The starting design is an 85-residue minibinder against a type I restriction endonuclease from Mycobacterium timonense.

Target sequence: LTGPQIAPGVEDGRRSWDDIVLPDRMLAKMRELNPHVPGEYLDQARAAIIQPQSQDAIAENYRIHKILVEGYRGISYIDADGIEQNPTIRLVSHRPEDNEFLAVQQVTVRTTEHQRRFDVVLYLNGMPVA

Starting design: GIVPLTIAQLKAFSDDRFDNAEEYAKRVLEEDGEDWEDFEIRIEFLGELKLGDGVYLDRFAVYLDNPETGERFIPFIALLDTENQ

Backbone model:
Amino acid sequence: LTGPQIAPGVEDGRRSWDDIVLPDRMLAKMRELNPHVPGEYLDQARAAIIQPQSQDAIAENYRIHKILVEGYRGISYIDADGIEQNPTIRLVSHRPEDNEFLAVQQVTVRTTEHQRRFDVVLYLNGMPVA
Amino acid sequence: GIVPLTIAQLKAFSDDRFDNAEEYAKRVLEEDGEDWEDFEIRIEFLGELKLGDGVYLDRFAVYLDNPETGERFIPFIALLDTENQ
């Protein structure tokens, strides 16, 4: 996995988190875990989380891990009452039964120079974790 | 295929993958037609992810470094565990 790069099949060409995330499942769980945040901001958070920030895959692994542990803090808006909101967007529940774990077979991850096939990848709430 | 897993199934899977991390890395390389002997395999702890009720994942990155080409690839491994282990 790498940070932002050009790759076939996408407008700006990047093939890392975008290629392996299950974005609809991620958003669905984000809605469940953050019911007080309007959906448009959850859409924005999902996009920001899965957008690579670095070409250094090690740094990206730590970035995503920190978000899973602490939540995402990049959202700020003024609500309908005129009050500034700065929610922490949770991706993982602290109730084990509220998290969705999926085993997905034959996942292909592409970089600019290679592709790798994994026989099974484990997903937590749409995010690859093993 | 997409298969939902219970916590017990996750533990069985993660224990097996963790216990066999090097063999898993070799299988990934062999599936892609690589010679795994060309790679150095290293495991780095990313951190703990708490799921509540004393359940957590310890997440690891597995580095597959080819010193001849400079290629680096990092699969993930997680160990599902509890505080009572």

The binder's first strand pairs with the target's backbone from F101 to Q105. Its first helix lays L10, F13 and V28 on nonpolar side chains of the target's strands, while binder R17 and D32 form salt bridges with target D119 and R116. Its second strand runs along the target helix bearing N61, Y62 and H65.

All structures and effects on binding are computed, not measured. Each trial modifies the template, meaning the best design so far.

The first trial combines F45I and G52H in the second strand with A61S in the third, and the target is predicted to be engaged about as well as by the template. Binder H52 rests on target P96 and binder S61 hydrogen-bonds to target N61, but positions 44 and 45 lose their hydrogen bonds to target Y62. Gains and losses may cancel, and the template is unchanged.

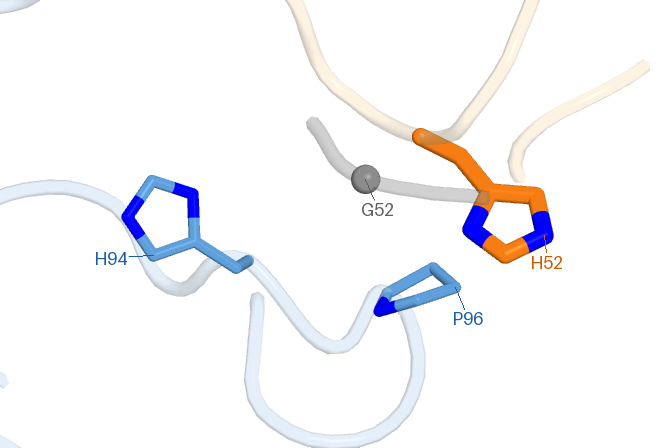
G52H beside target H94 and P96, with the old side chain gray, the new one orange and target residues blue. In every panel, a dashed line is a polar contact in that particular model; only those that persist from model to model count as bonds in the text.

Once G47K is introduced into the second strand, the predicted interaction weakens sharply. The glycine lies just within reach of target H65, and the lysine variant cannot be placed reliably on the target. There may be no room for a long side chain so near the target helix.

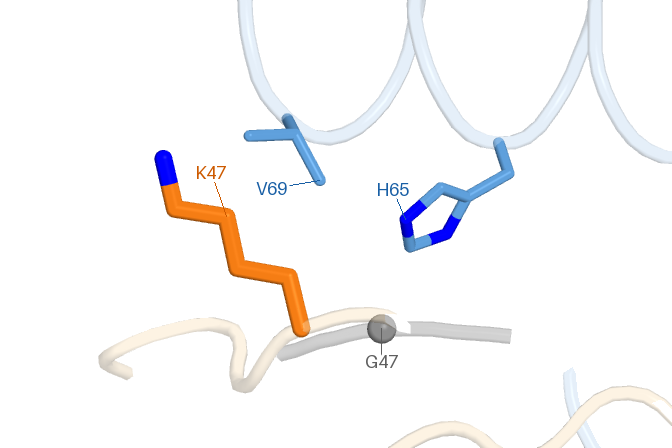
G47K with target H65 and V69.

Computed binding, given I7Q in the first helix and L46Q in the second strand, drops steeply. Binder I7 only grazes target F101, but L46 lies against target N61, Y62 and H65. No dependable complex emerges with the glutamines. Loss of nonpolar packing is a plausible cause, though neither substitution is tested alone.

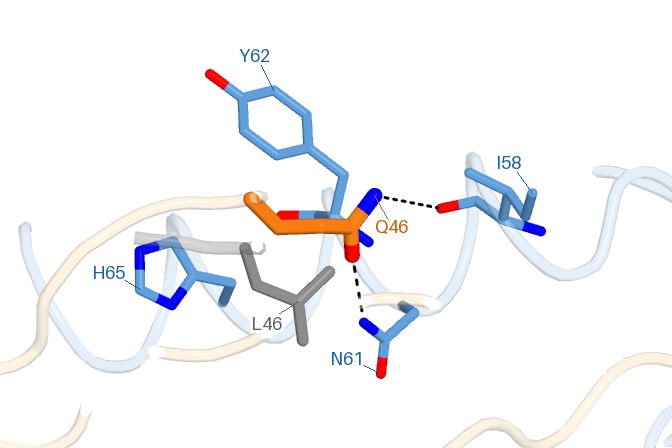
L46Q with target I58, N61, Y62 and H65.

In the next trial, I7L boosts predicted binding. Where isoleucine brushes target F101, leucine settles against both P96 and F101. Branching farther from the backbone probably lets the same nonpolar bulk fit this patch better. This design becomes the template.

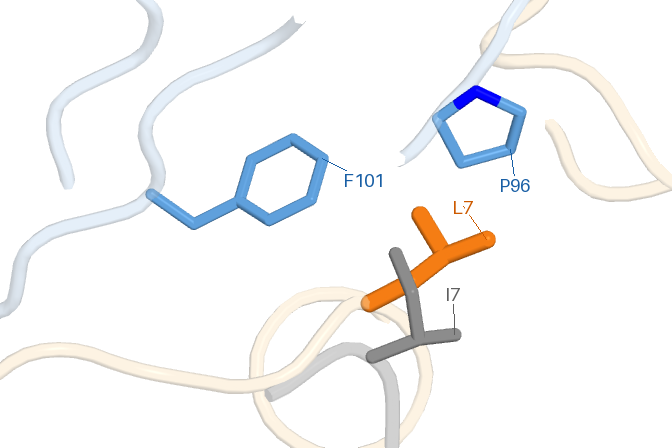
I7L with target P96 and F101.

With Y24V in the first helix and D81K in the last strand, the target is expected to be engaged far worse than by the template. Binder Y24 skims target D119 and V120, whereas valine makes no lasting contact, nor does either residue at position 81. The binder shifts, and its F13 leaves target L122. Direct contacts explain little here; the tyrosine may help support the helix.

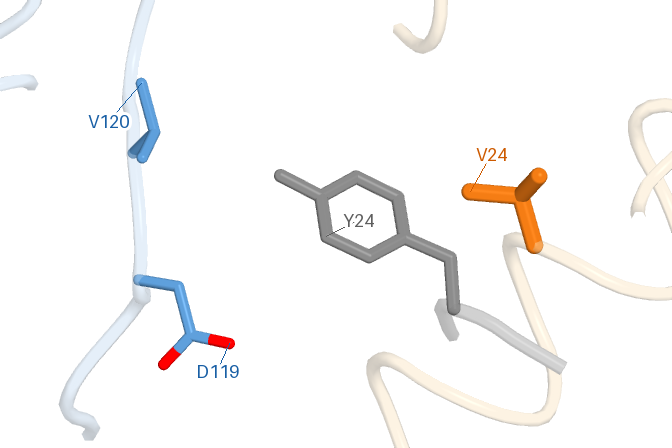
Y24V with target D119 and V120.

Once P4R, V28L and L46F are introduced together, the modelled interaction weakens. In the first strand, R4 keeps proline's contact with target L102 and adds a salt bridge to target E100. Binder L28 retains target F118 but not R116, and binder F46 retains target Y62 and H65 but not N61. The binder also moves, losing a hydrogen bond to target Q105. This trial alone cannot apportion the blame.

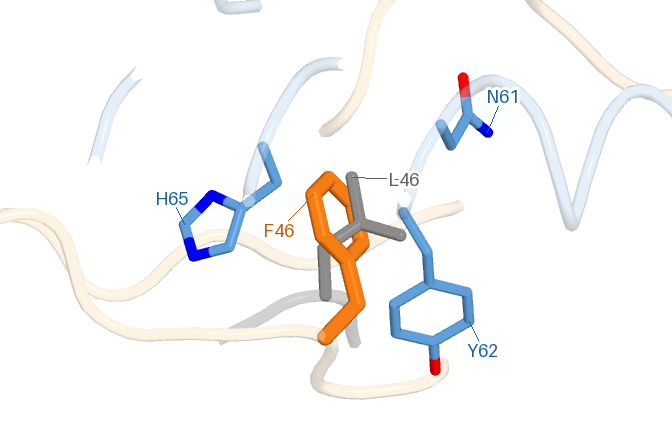
L46F with target N61, Y62 and H65.

Predicted binding, given P4R alone, drops. The arginine again pairs with target E100, but it also approaches the positive charge of target R25. That repulsion, or the loss of proline's rigidity, may outweigh the salt bridge. P4R could therefore account for the preceding result.

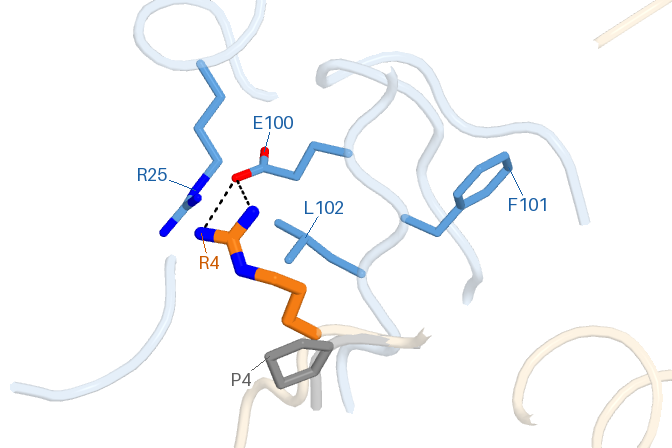
P4R with target R25, E100, F101 and L102.

The loop substitution E37K leaves computed binding essentially unaltered. Neither side chain holds a contact with the target, which probably explains why a charge reversal is tolerated. It is not carried forward.

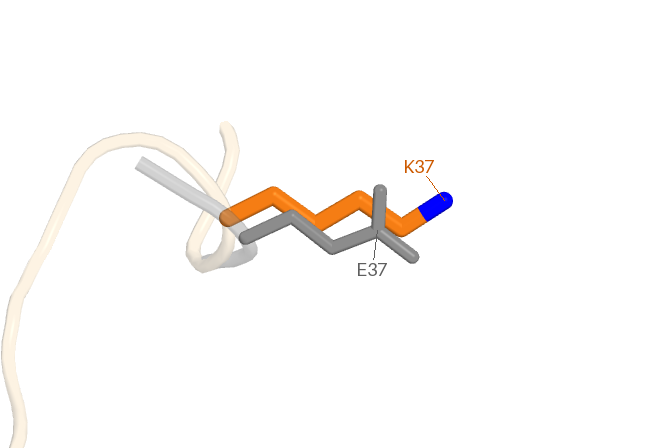
E37K, with no target residue near enough to be drawn.

With F13L, V55Y and I74V in place, the target is predicted to be engaged less well than by the template. In the first helix, F13 spans target V120 and L122, while leucine reaches only L122. Third-strand Y55 finds no steady partner, and loop residue V74 keeps target A57 and adds Q5. The binder shifts and its V28 leaves target F118, so thinner packing along the helix may be responsible.

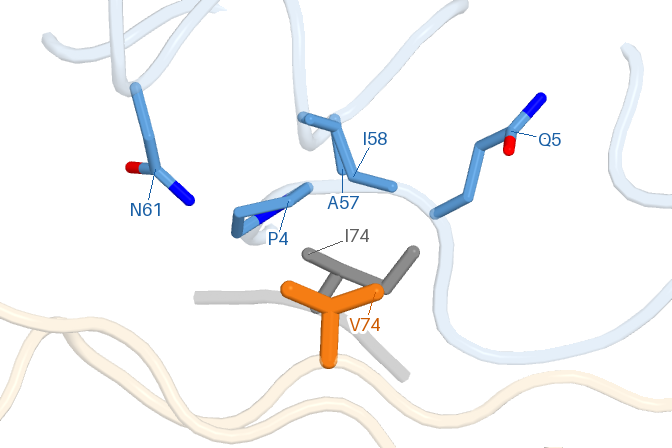
I74V with target P4, Q5, A57, I58 and N61.

Once the reversion L7I and the second-strand substitution G52W are introduced, the modelled interaction weakens greatly. Tryptophan covers target H94, P96 and F101, much more than glycine does, but isoleucine gives up leucine's hold on P96 and F101, and the binder is displaced. The reversion undoes an earlier gain, and the large ring may also crowd the site.

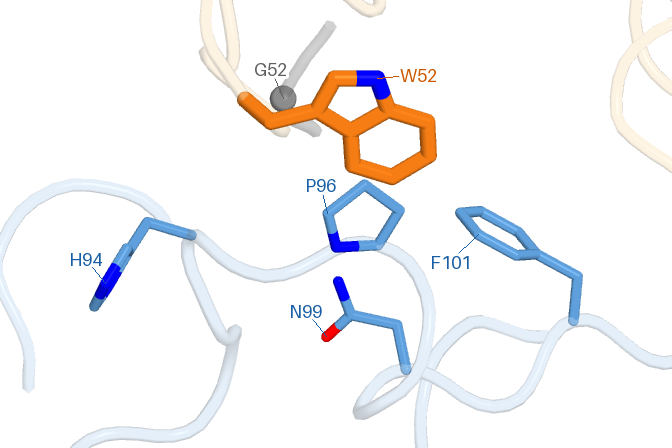
G52W with target H94, P96, N99 and F101.

Expected binding, given S14T and E31D in the first helix and E48R in the second strand, rises. None of the new side chains makes a firm contact: T14 skims target L122, D31 has no steady partner, and position 48 loses its backbone hydrogen bond to target H65. The gain may come from a repositioning that brings binder L49, K50 and L51 onto target V92, H94 and F101. All three substitutions enter the template.

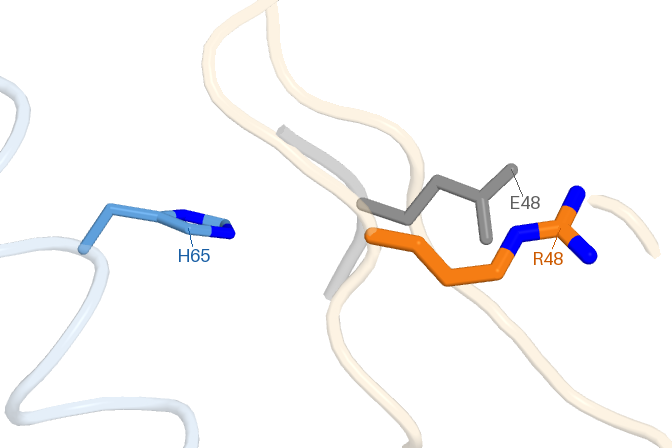
E48R with target H65.

Together, L5V, L7K and E44N greatly reduce predicted binding. V5, just after the first strand, preserves the backbone bond to target F101 and touches more of that strand than leucine does. K7 loses what is by now a light contact with target P96 and F101, a nonpolar patch ill suited to a charge. Second-strand N44 trades target Y62 for I58. The binder moves off target V92 and H94, with no single substitution identifiable as the cause.

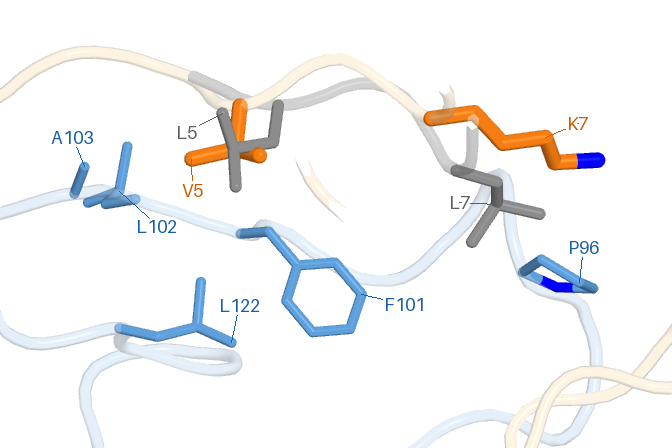
L5V and L7K with target P96, F101, L102, A103 and L122.

With T14L, E71W and I74T in place, modelled engagement of the target is poorer than the template's. Binder L14 sits more firmly on target L122, and position 74 remains peripheral. In the fourth strand, W71 lies against target G3 and R116 but cannot reproduce glutamate's salt bridge to that arginine. The added packing may not repay the lost charge pair.

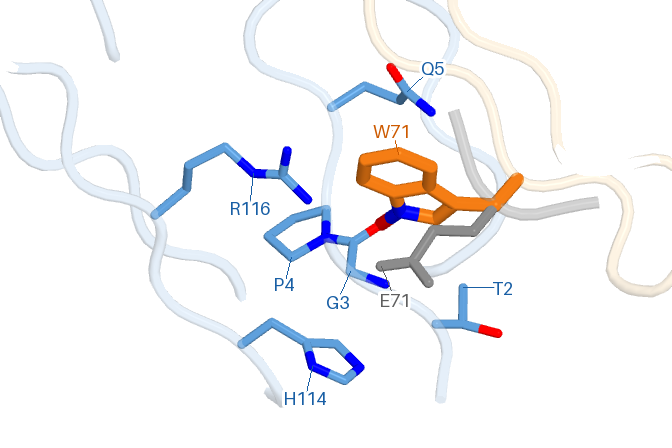
E71W with target G3, H114, R116 and nearby residues.

Once V28L and L46F are introduced, this time without P4R, the predicted interaction strengthens. Both positions keep their partners: target F118 for L28, and target N61, Y62 and H65 for F46. Larger nonpolar side chains may fill these largely aromatic sites better, even though binder E44 and F45 lose their hydrogen bonds to target Y62. The pair joins the template. Its earlier failure may reflect P4R, although the template has also changed since then.

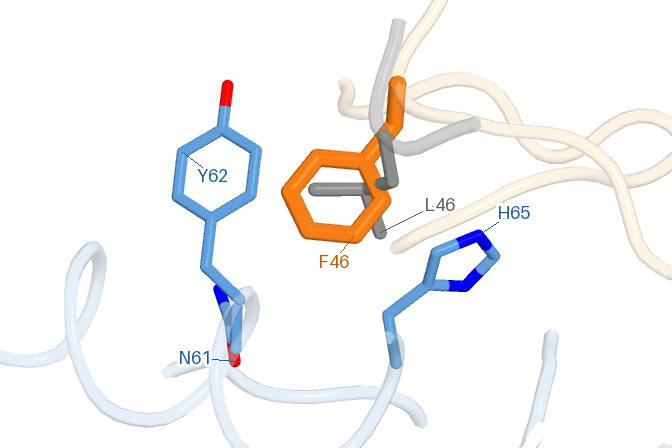
L46F, introduced alongside V28L, with target N61, Y62 and H65.

Computed binding, given L5Y and L10I, falls. Binder Y5 keeps leucine's contacts and adds target L122, while helix residue I10 still meets target F101 and L122. Farther away, binder D32 loses its packing against target R116 and its hydrogen bond to the R117 backbone. Altered shapes at one end of the helix may unsettle the other.

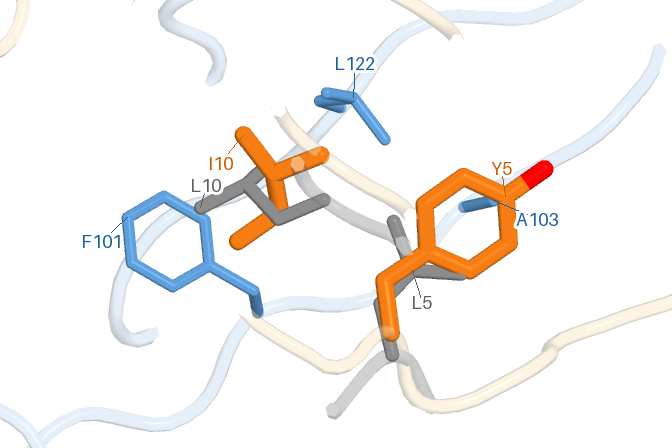
L5Y and L10I with target F101, A103 and L122.

On its own, L51S in the second strand severely reduces predicted binding. Leucine rests against target F101, and with serine no convincing arrangement of the complex is found. A small polar side chain presumably cannot cover this aromatic surface.

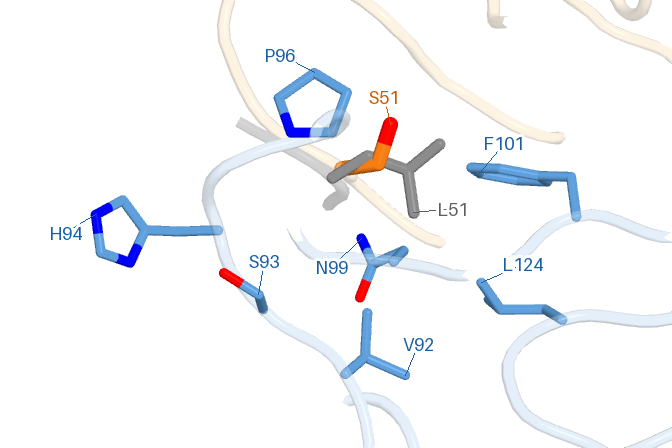
L51S with target V92, H94, F101, L124 and their neighbours.

With D32R in the first helix and R59I in the third strand, the target is expected to be engaged far worse than by the template. R32 loses all of aspartate's contacts, including the salt bridge to target R116, whose charge it now shares. I59 touches target H65 but cannot make arginine's hydrogen bonds to H65 and the V129 backbone. The binder shifts, also breaking its salt bridges to target D119. Either substitution could be costly.

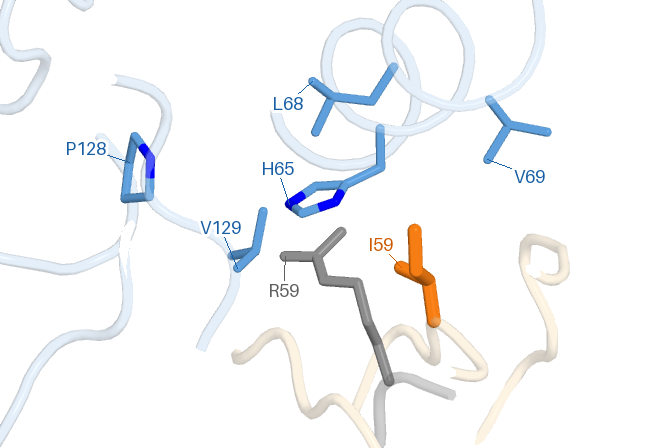
R59I with target H65, L68, V69, P128 and V129.

Once E34L is introduced into the loop after the first helix, the computed interaction weakens markedly. Glutamate only grazes target R116 in this template, and leucine has no steady contact. Binder R17 also loses its salt bridge to target D119, and binder D32 its bond to the target R117 backbone. The local contact hardly explains so large an effect, but negative charge near R116 may help position the helix.

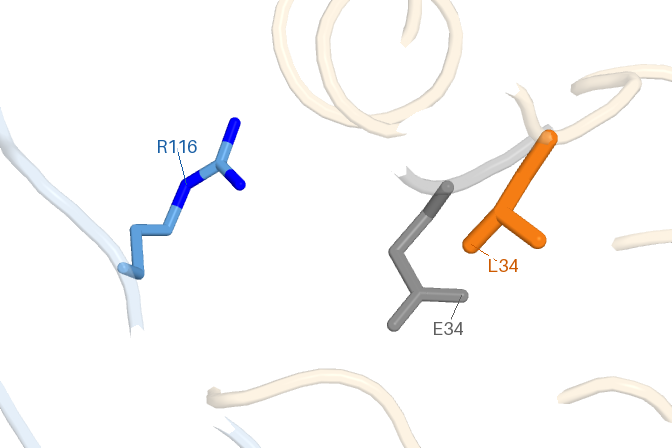
E34L with target R116.

The best design carries I7L, S14T, V28L, E31D, L46F and E48R. It is predicted to bind far better than the starting design, through a confidently modelled interface.

Final design: GIVPLTLAQLKAFTDDRFDNAEEYAKRLLEDDGEDWEDFEIRIEFFGRLKLGDGVYLDRFAVYLDNPETGERFIPFIALLDTENQ

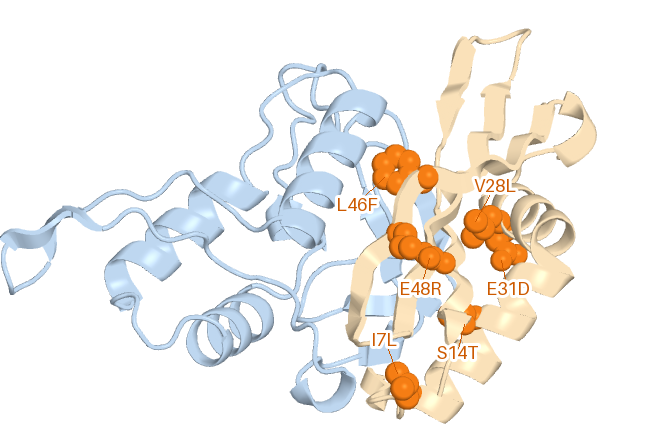
The final complex, with the target pale blue, the binder pale orange and side chains that differ from the start as orange spheres.

The predictions favor a binder that pairs its opening residues with the target strand from F101 to Q105 and surrounds target F101 with nonpolar side chains. Single substitutions support leucine at binder positions 7 and 51, although L7 makes little direct contact in the final model. Binder L10, F13 and L28 cover target L122, V120 and F118, while binder F46 and L49 cover the target helix around H65. The benefit of L28 and F46 is shown only as a pair.

Around this nonpolar core, the favored designs keep acidic binder residues at 32, 34 and 71 near target R116, arginines at 17 and 27 facing target D119, and an arginine at 59 to hydrogen-bond with target H65 and V129. The predictions disfavor lysine in place of binder G47, arginine in place of binder P4, and polar residues at the nonpolar anchors. An extra salt bridge or a larger ring is not enough in itself, since several variants gain a local contact while the modelled interface weakens as a whole.